Pairing a helical binder with a mixed helix-and-strand surface

A DUF1659 domain-containing protein from Lactobacillaceae poses a two-sided chemical problem. Part of the chosen site is a helix whose face carries greasy side chains, with small and polar residues among them. Beside it runs a strand segment rich in asparagine, with an arginine and aromatic rings close by. A binder must bury the greasy part without leaving the polar part unsatisfied. The structures and outcomes below are all computed; no binding was measured.

Target sequence: MQASFKANKLQLNGTSELHPNGYRRNFNNLIEKPEPTAVQSFAEAIASLTGEQIADGVLTTANNLQIA

Starting binder, a 93-residue minibinder: DEDEEGDEALAVIFQQIEDRARDAKKPPNPEAVGQLVALLPSLIGMSAEEFAEYLKRNPKKFKKLSPYGDAFLASLKREIKREVERERRRRRS

Predicted starting complex, target first:
Amino acid sequence: MQASFKANKLQLNGTSELHPNGYRRNFNNLIEKPEPTAVQSFAEAIASLTGEQIADGVLTTANNLQIA
Amino acid sequence: DEDEEGDEALAVIFQQIEDRARDAKKPPNPEAVGQLVALLPSLIGMSAEEFAEYLKRNPKKFKKLSPYGDAFLASLKREIKREVERERRRRRS
Repeated sequence: MQASFKANKLQLNGTSELHPNGYRRNFNNLIEKPEPTAVQSFAEAIASLTGEQIADGVLTTANNLQIA
Repeated sequence: DEDEEGDEALAVIFQQIEDRARDAKKPPNPEAVGQLVALLPSLIGMSAEEFAEYLKRNPKKFKKLSPYGDAFLASLKREIKREVERERRRRRS
């Protein structure tokens, strides 16, 4: 069984004026090993763009499997 | 499709800008635009030149930002141009 990288997805969780109880944004198609500092700077830039607060994030990795 | 999936990340950024501009009635923060342009290549595997070509191929994705769209688009183009120049210098040095 072989596995190959397909995608990383980043979910940023936080709050905004429109969504005071919770705010989520999903970013698809990140590279396999994004630098942690680049991910943090990206989240800070997203928050700065709109004046939102980002509390945390989840990085989800998807792999293709070849079964046979 | 890598172009389509890079499009999705950009679409989320632009949707956030549009939503905020409607609520706050102000243009988006140009410094944050510059940070996003500088960071996207390292996160989605797209060079600044590829990003510039994406914008040329997809001009209609920016038309909906019309109340603030000219100022935002000018900032975006300026930051992409600066990043393309930085990439070219890094390759030659």

On the target, the helical part of the site runs from A38 to T50, with F42, A45, I46 and L49 as its main greasy residues. The strand part runs from Y23 to L30. The binder approaches with two helices, called helix 1 and helix 2 here. For the starting design, the model could not settle how the binder sits, so its original contacts are unknown.

The first mutant combined three edits in helix 1: E8R, Q16D and R20Y. It was predicted to be neutral, and the starting design stayed the best design so far. In the mutant's model, Y20 packed on target L49 and T50 and hydrogen-bonded to the backbone of L49, while D16 lay against F27. R8 made no lasting contact. With no reliable earlier contacts to compare, the neutral result cannot be traced to any one edit.

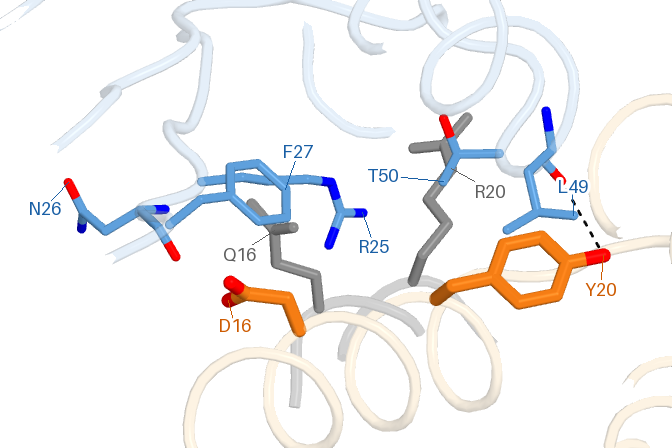
Binder edits R20Y and Q16D near target R25, F27, L49 and T50, with the old side chains gray, the new ones orange and the target's residues blue. The close-ups each come from a single predicted structure, whose polar contacts are dashed; the text follows the consensus of the predictions, so the two can differ.

Another mutant of the starting design carried Q16R and R20Q in helix 1 and L43I in helix 2. It scored about level with its parent, which was kept. R16 formed a salt bridge with target E52 but also sat near R25, a like charge that may have offset the gain. Q20 packed on T50. I43 nestled among L30, A38, V39 and F42, and its backbone hydrogen-bonded with that of I31.

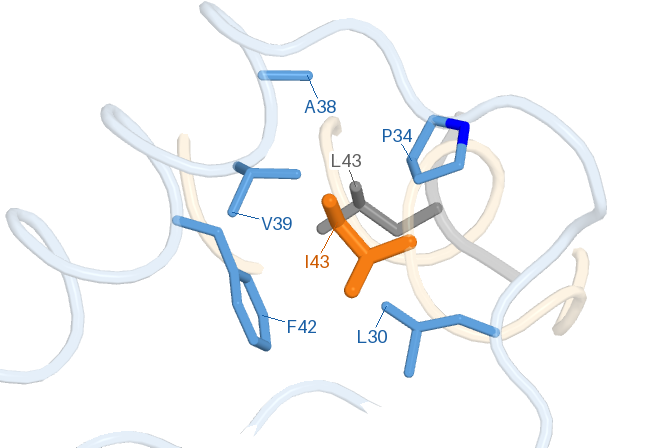
Binder edit L43I beside target L30, P34, A38, V39 and F42.

Next came P28Y, in a loop, with Q35L and L39R in helix 2. The modelled interaction was essentially unchanged, so the starting design was retained again. L35 rested on target A45, and R39 lay along A38, S41 and F42, while Y28 found no stable partner. The contacts do not show whether gains and losses cancelled.

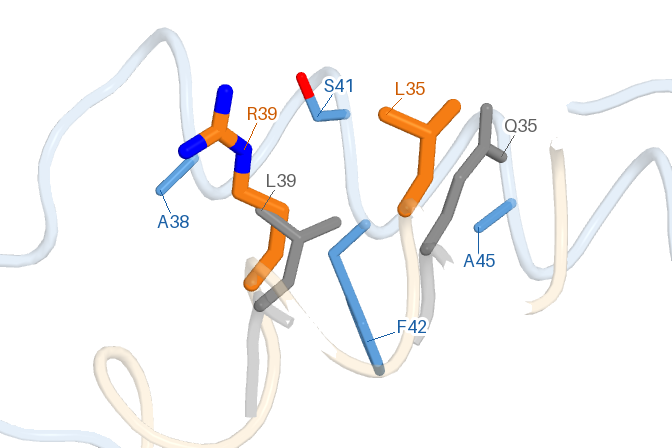
Binder edits L39R and Q35L near target A38, S41, F42 and A45.

A single edit followed, G6N, near the start of helix 1. It was predicted to stabilize the complex by a large margin, and this mutant became the best design so far. N6 packed on target N28 and its side chain hydrogen-bonded to the backbone there. Glycine has no side chain to offer such a bond, which probably accounts for part of the gain. The binder's placement was now clear enough for old and new contacts to be compared.

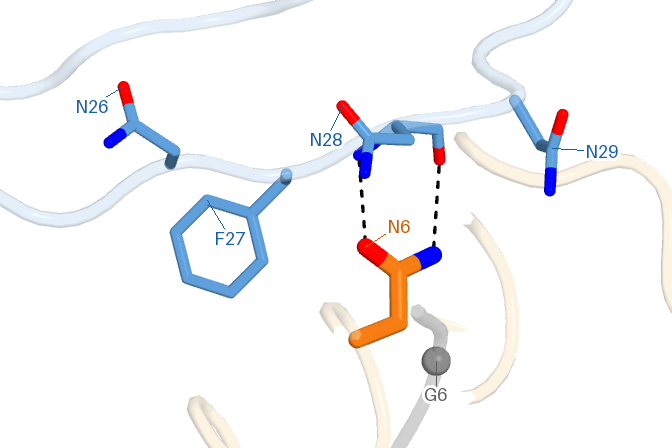
Binder edit G6N beside target F27, N28 and N29, with the old binder laid onto the new model.

The following mutant changed three leucines of helix 2: L36A, L40M and L43I. It was expected to be a far weaker binder, and the G6N design was kept. L36 had packed on target F42 and L49, and L40 on F42; their replacements made only light contact. I43 kept the backbone pairing with I31 and touched more residues than L43 had. Alanine's smaller side chain may have filled the greasy site poorly, but the three effects cannot be separated.

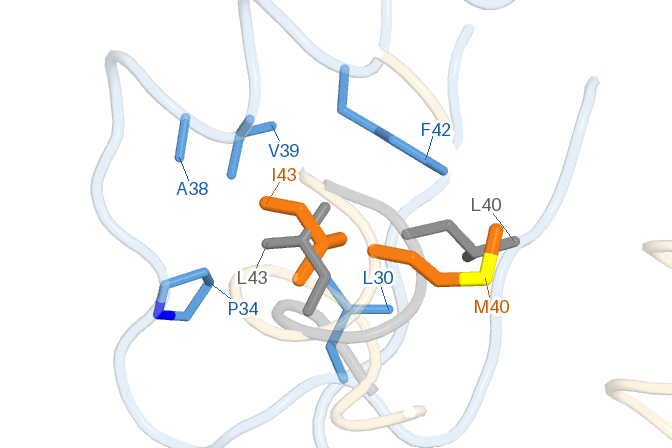
Binder edits L43I and L40M near target L30, A38, V39 and F42.

D23R, alone in helix 1, reversed a charge. It was predicted to be harmful, and the best design so far did not change. Neither D23 nor R23 had a steady contact with the target. Elsewhere A9 gained contact with F27 and L43 with A38, while V33 lost L49. These small shifts do not explain the result.

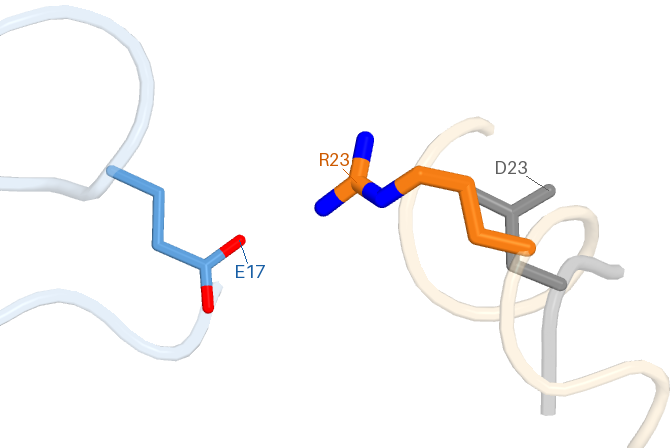
Binder edit D23R, shown with target E17.

I13L in helix 1 was then combined with A32M and L39S in helix 2. This mutant scored above its parent, a plain improvement, and replaced it as the best design so far. L13 kept contact with target I46 but gave up R25 and F27. M32 reached S48 as well as L49. S39 stayed against A38, S41 and F42 and added a side-chain hydrogen bond to the backbone of F42, which leucine could not make. Nearby, Q16 gained a hydrogen bond to Y23, and Q35 one to the backbone of S41. The credit belongs to the set, not to any single edit.

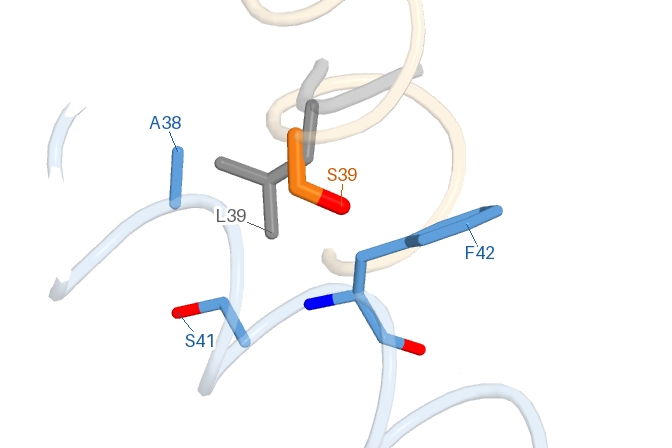
Binder edit L39S beside target A38, S41 and F42.

On this new background, A11L and R20Y in helix 1 were joined by L43V in helix 2. The modelled interaction became far weaker, and the parent was retained. R20 had hydrogen-bonded to the backbone of target S48 and T50; Y20 kept the packing on T50 and G51 but lost both bonds. V43 no longer reached P34, and S39 lost its contacts with A38, S41 and F42. L11 touched nothing steadily. Losing arginine's polar reach may have contributed, though the edits were not tested apart.

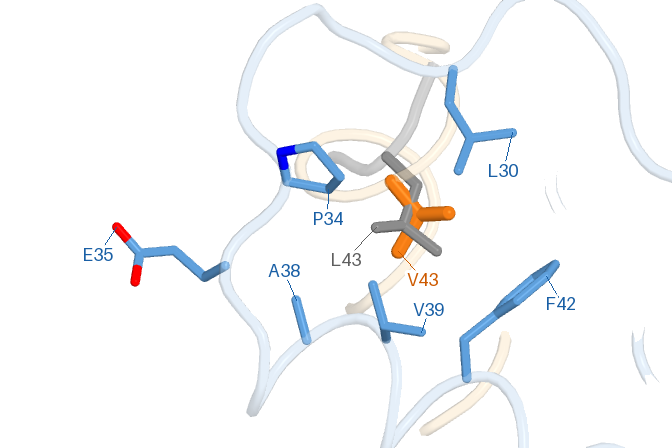
Binder edit L43V near target L30, P34, A38, V39 and F42.

A9T, Q16I and Q35L came together next. The mutant was predicted to be harmful, and the best design so far stood. Q16 had hydrogen-bonded to target Y23 and R25; I16 packed on T50 instead. L35 still lay against S41 and A45 but lost the hydrogen bonds to E44 and to the backbone of S41. T9 kept F27 and gained a bond to the backbone of N26. A likely reason is that two amides gave way to side chains unable to hydrogen-bond.

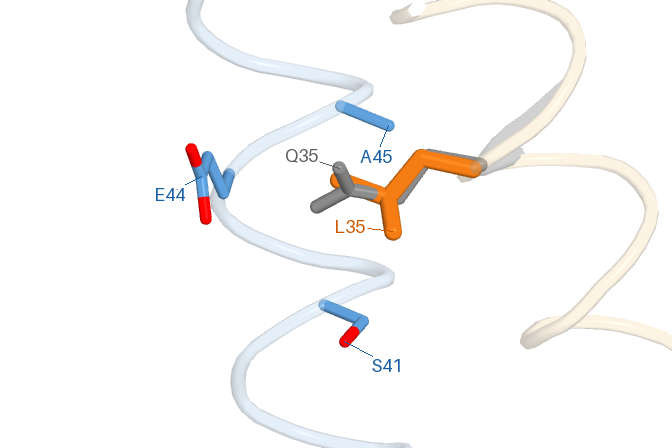
Binder edit Q35L beside target S41, E44 and A45.

Another mutant paired E2V in helix 1 with M32D and L43N in helix 2. It scored far below its parent, which was carried forward. The parent's L43 had packed on target L30, P34, A38, V39 and F42, M32 on S48 and L49, and E2 on N28. The mutant had no dependable placement, so its new contacts cannot be read. Polar replacements for two greasy side chains plausibly suited these surroundings badly.

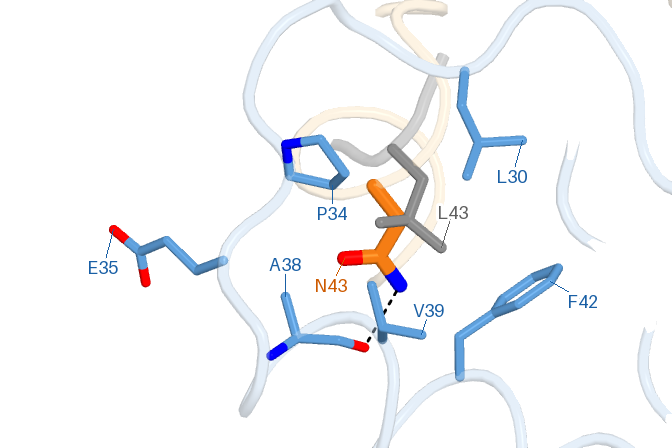
Binder edit L43N near target L30, P34, A38, V39 and F42.

E2K, N6G and L43F formed the next combination. This too was predicted to destabilize the complex severely, leaving the best design so far in place. N6 had packed on target F27 and N28 and bonded to the backbone of N28, and glycine removed the side chain responsible. F43 remained greasy but was bulkier than leucine. The binder's position again became uncertain, so the separate effects stay unknown.

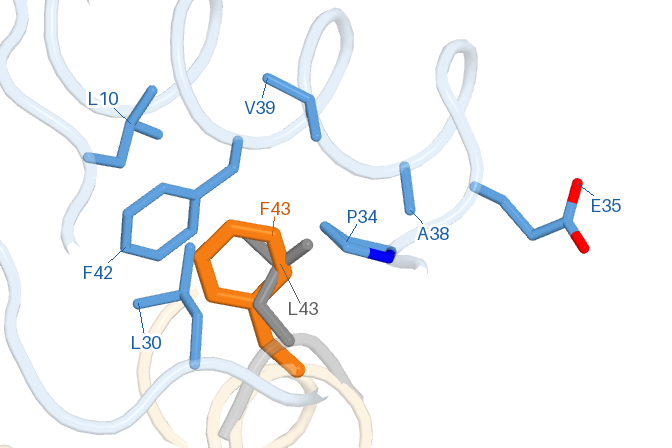
Binder edit L43F near target L30, P34, A38, V39 and F42.

Helix 2 was edited at three leucines once more, with L36A, L40Y and L43K. The result was expected to be a much weaker binder, and the parent was kept. L36 had covered target F42, A45 and L49, while L40 had leaned on F42. No trustworthy placement emerged for the mutant. Lysine's charge probably fitted poorly in the greasy surroundings of L43, but all three positions had changed.

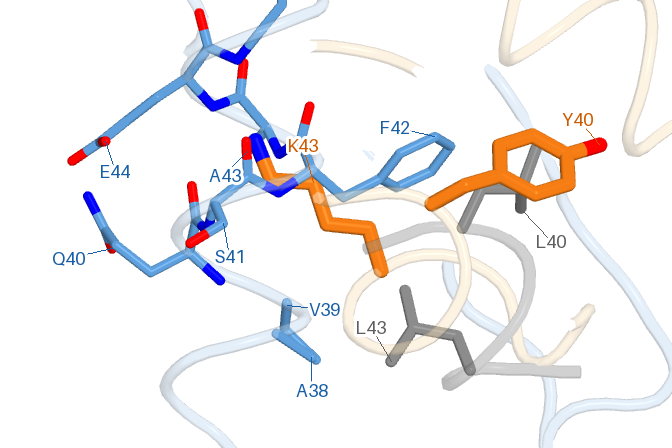
Binder edits L43K and L40Y near target A38, V39, F42 and A45, with the mutant laid onto the earlier design's model.

L13I in helix 1 was tried with I44M in helix 2 and G45N in the loop after it. The mutant scored below the best design so far, which therefore remained. Yet I13 regained target R25 and F27 while keeping I46, M44 packed on F27 and L30, and N45 packed on I31. Contact had grown while the prediction worsened, and the contacts do not explain why.

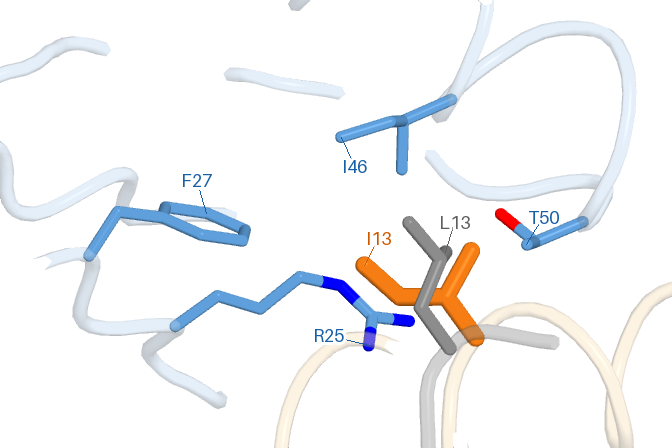
Binder edit L13I beside target R25, F27, I46 and T50.

E2Q was tested alone, near the start of helix 1. It was predicted to be harmless but no help, and the parent was retained. E2 had packed on target N28; Q2 gave that up for a faint contact with K9. The swap removed a negative charge but kept a polar side chain, which may be why little changed.

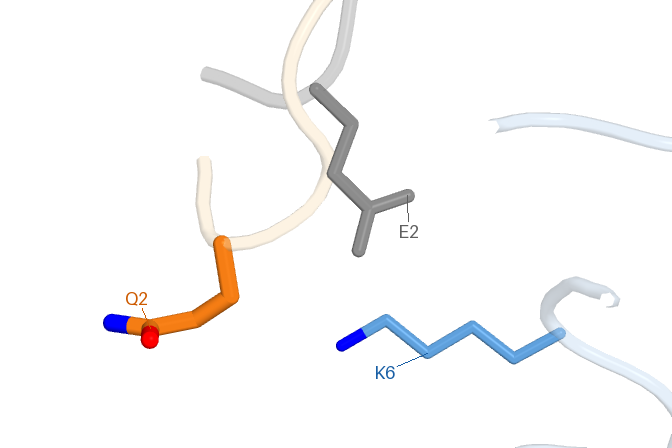
Binder edit E2Q near target K6, with the old binder laid onto the new model.

M32T, S39F and L40M were then combined in helix 2. The modelled interaction weakened greatly, and the best design so far was unchanged. F39 still packed on target A38, S41 and F42 but lost the hydrogen bond to the backbone of F42, a bond its side chain cannot make. T32 exchanged S48 for A45 while keeping L49, and M40 stayed on F42. V33 lost L49, and Q35 lost S41. The damage cannot be assigned to one edit.

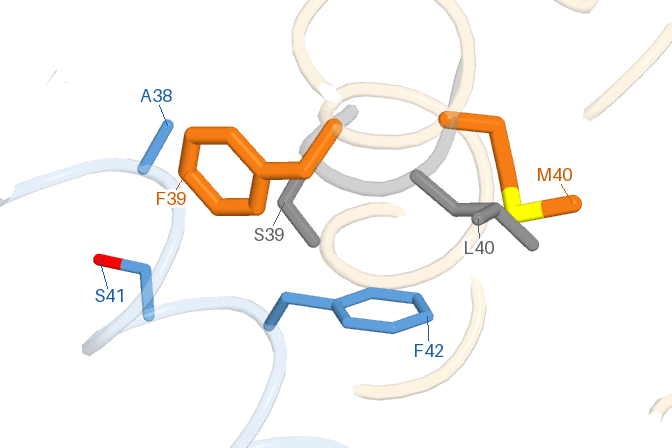
Binder edits S39F and L40M near target A38, S41 and F42.

The next mutant held E2D in helix 1, M32I in helix 2 and G45I in the loop. It was predicted to be strongly destabilizing, so its parent was kept. D2 stayed on target N28. I32 kept L49 but exchanged S48 for A45. I45 packed on N29, L30 and I31 and formed a backbone pairing with N29. Meanwhile V33 lost L49, Q35 its bond to E44, and S39 its contact with A38. The added contact at position 45 did not bring a better prediction, and the cause remains unresolved.

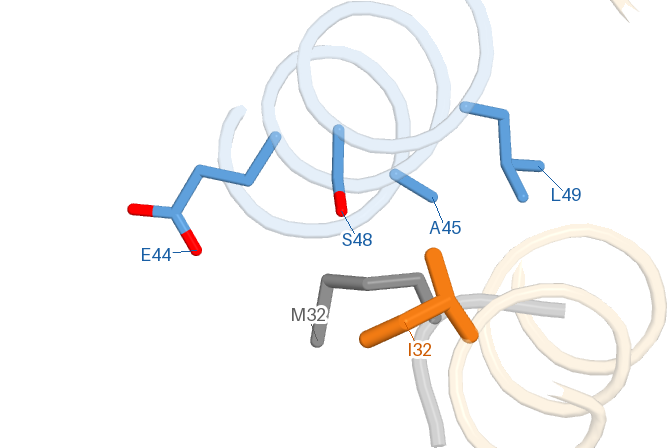
Binder edit M32I beside target A45, S48 and L49.

R20T changed one residue of helix 1. It was expected to be a far weaker binder, and the best design so far was retained. R20 had hydrogen-bonded to the backbone of target S48 and T50 and packed on T50 and G51. T20 touched R25 and I46 instead, and the whole binder shifted. N6 lost N28, while the backbone of A9 gained a hydrogen bond to N29. Threonine is shorter and uncharged, so it probably could not replace arginine's contacts.

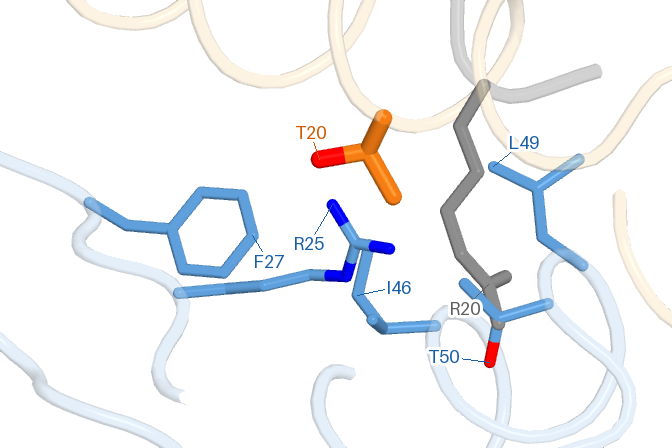
Binder edit R20T near target R25, I46, L49 and T50, with the old binder laid onto the new model.

The overall best was therefore the mutant carrying G6N, I13L, A32M and L39S, predicted to be far better than the starting design: DEDEENDEALAVLFQQIEDRARDAKKPPNPEMVGQLVASLPSLIGMSAEEFAEYLKRNPKKFKKLSPYGDAFLASLKREIKREVERERRRRRS

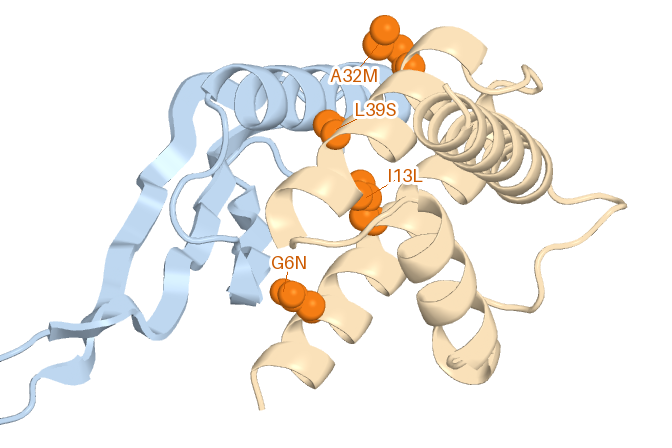
The whole complex, with the target pale blue, the binder pale orange and the side chains that differ from the start as orange spheres.

What this target wants, according to the predictions, is a binder that satisfies both halves of the site. For the strand, they favor asparagine at position 6, where the single edit from glycine brought a large gain beside N28. At position 20 they favor arginine, which bonds to the backbone at the end of the target's helix. Threonine alone was far worse there, and tyrosine was far worse in company. Earlier neutral swaps at position 20 came before the binder had a clear placement, so they say little.

For the greasy helix, the favored side chains are leucines at 36, 40 and 43, around F42 and L49 and, for L43, L30 and V39. Once the binder was placed, every mutant that changed them was far worse, but always with several edits together. Methionine at 32 and serine at 39 arrived in a helpful set, and mutants replacing either did far worse, again in combination. Serine suits a spot needing both close packing and a hydrogen bond. Glutamines at 16 and 35 add polar contacts that greasy replacements lost.

Position 2 looks tolerant, since glutamine served about as well as glutamate. Position 13 is less settled: leucine came with a gain and isoleucine with a loss, each time in a group. The predictions advise against shortening R20, and, less certainly, against trimming L36 or putting polar or charged groups at 43. They also disfavor arginine at 23, for reasons the contacts do not reveal. Finally, more contact is not automatically better: several mutants gained packing and still scored lower.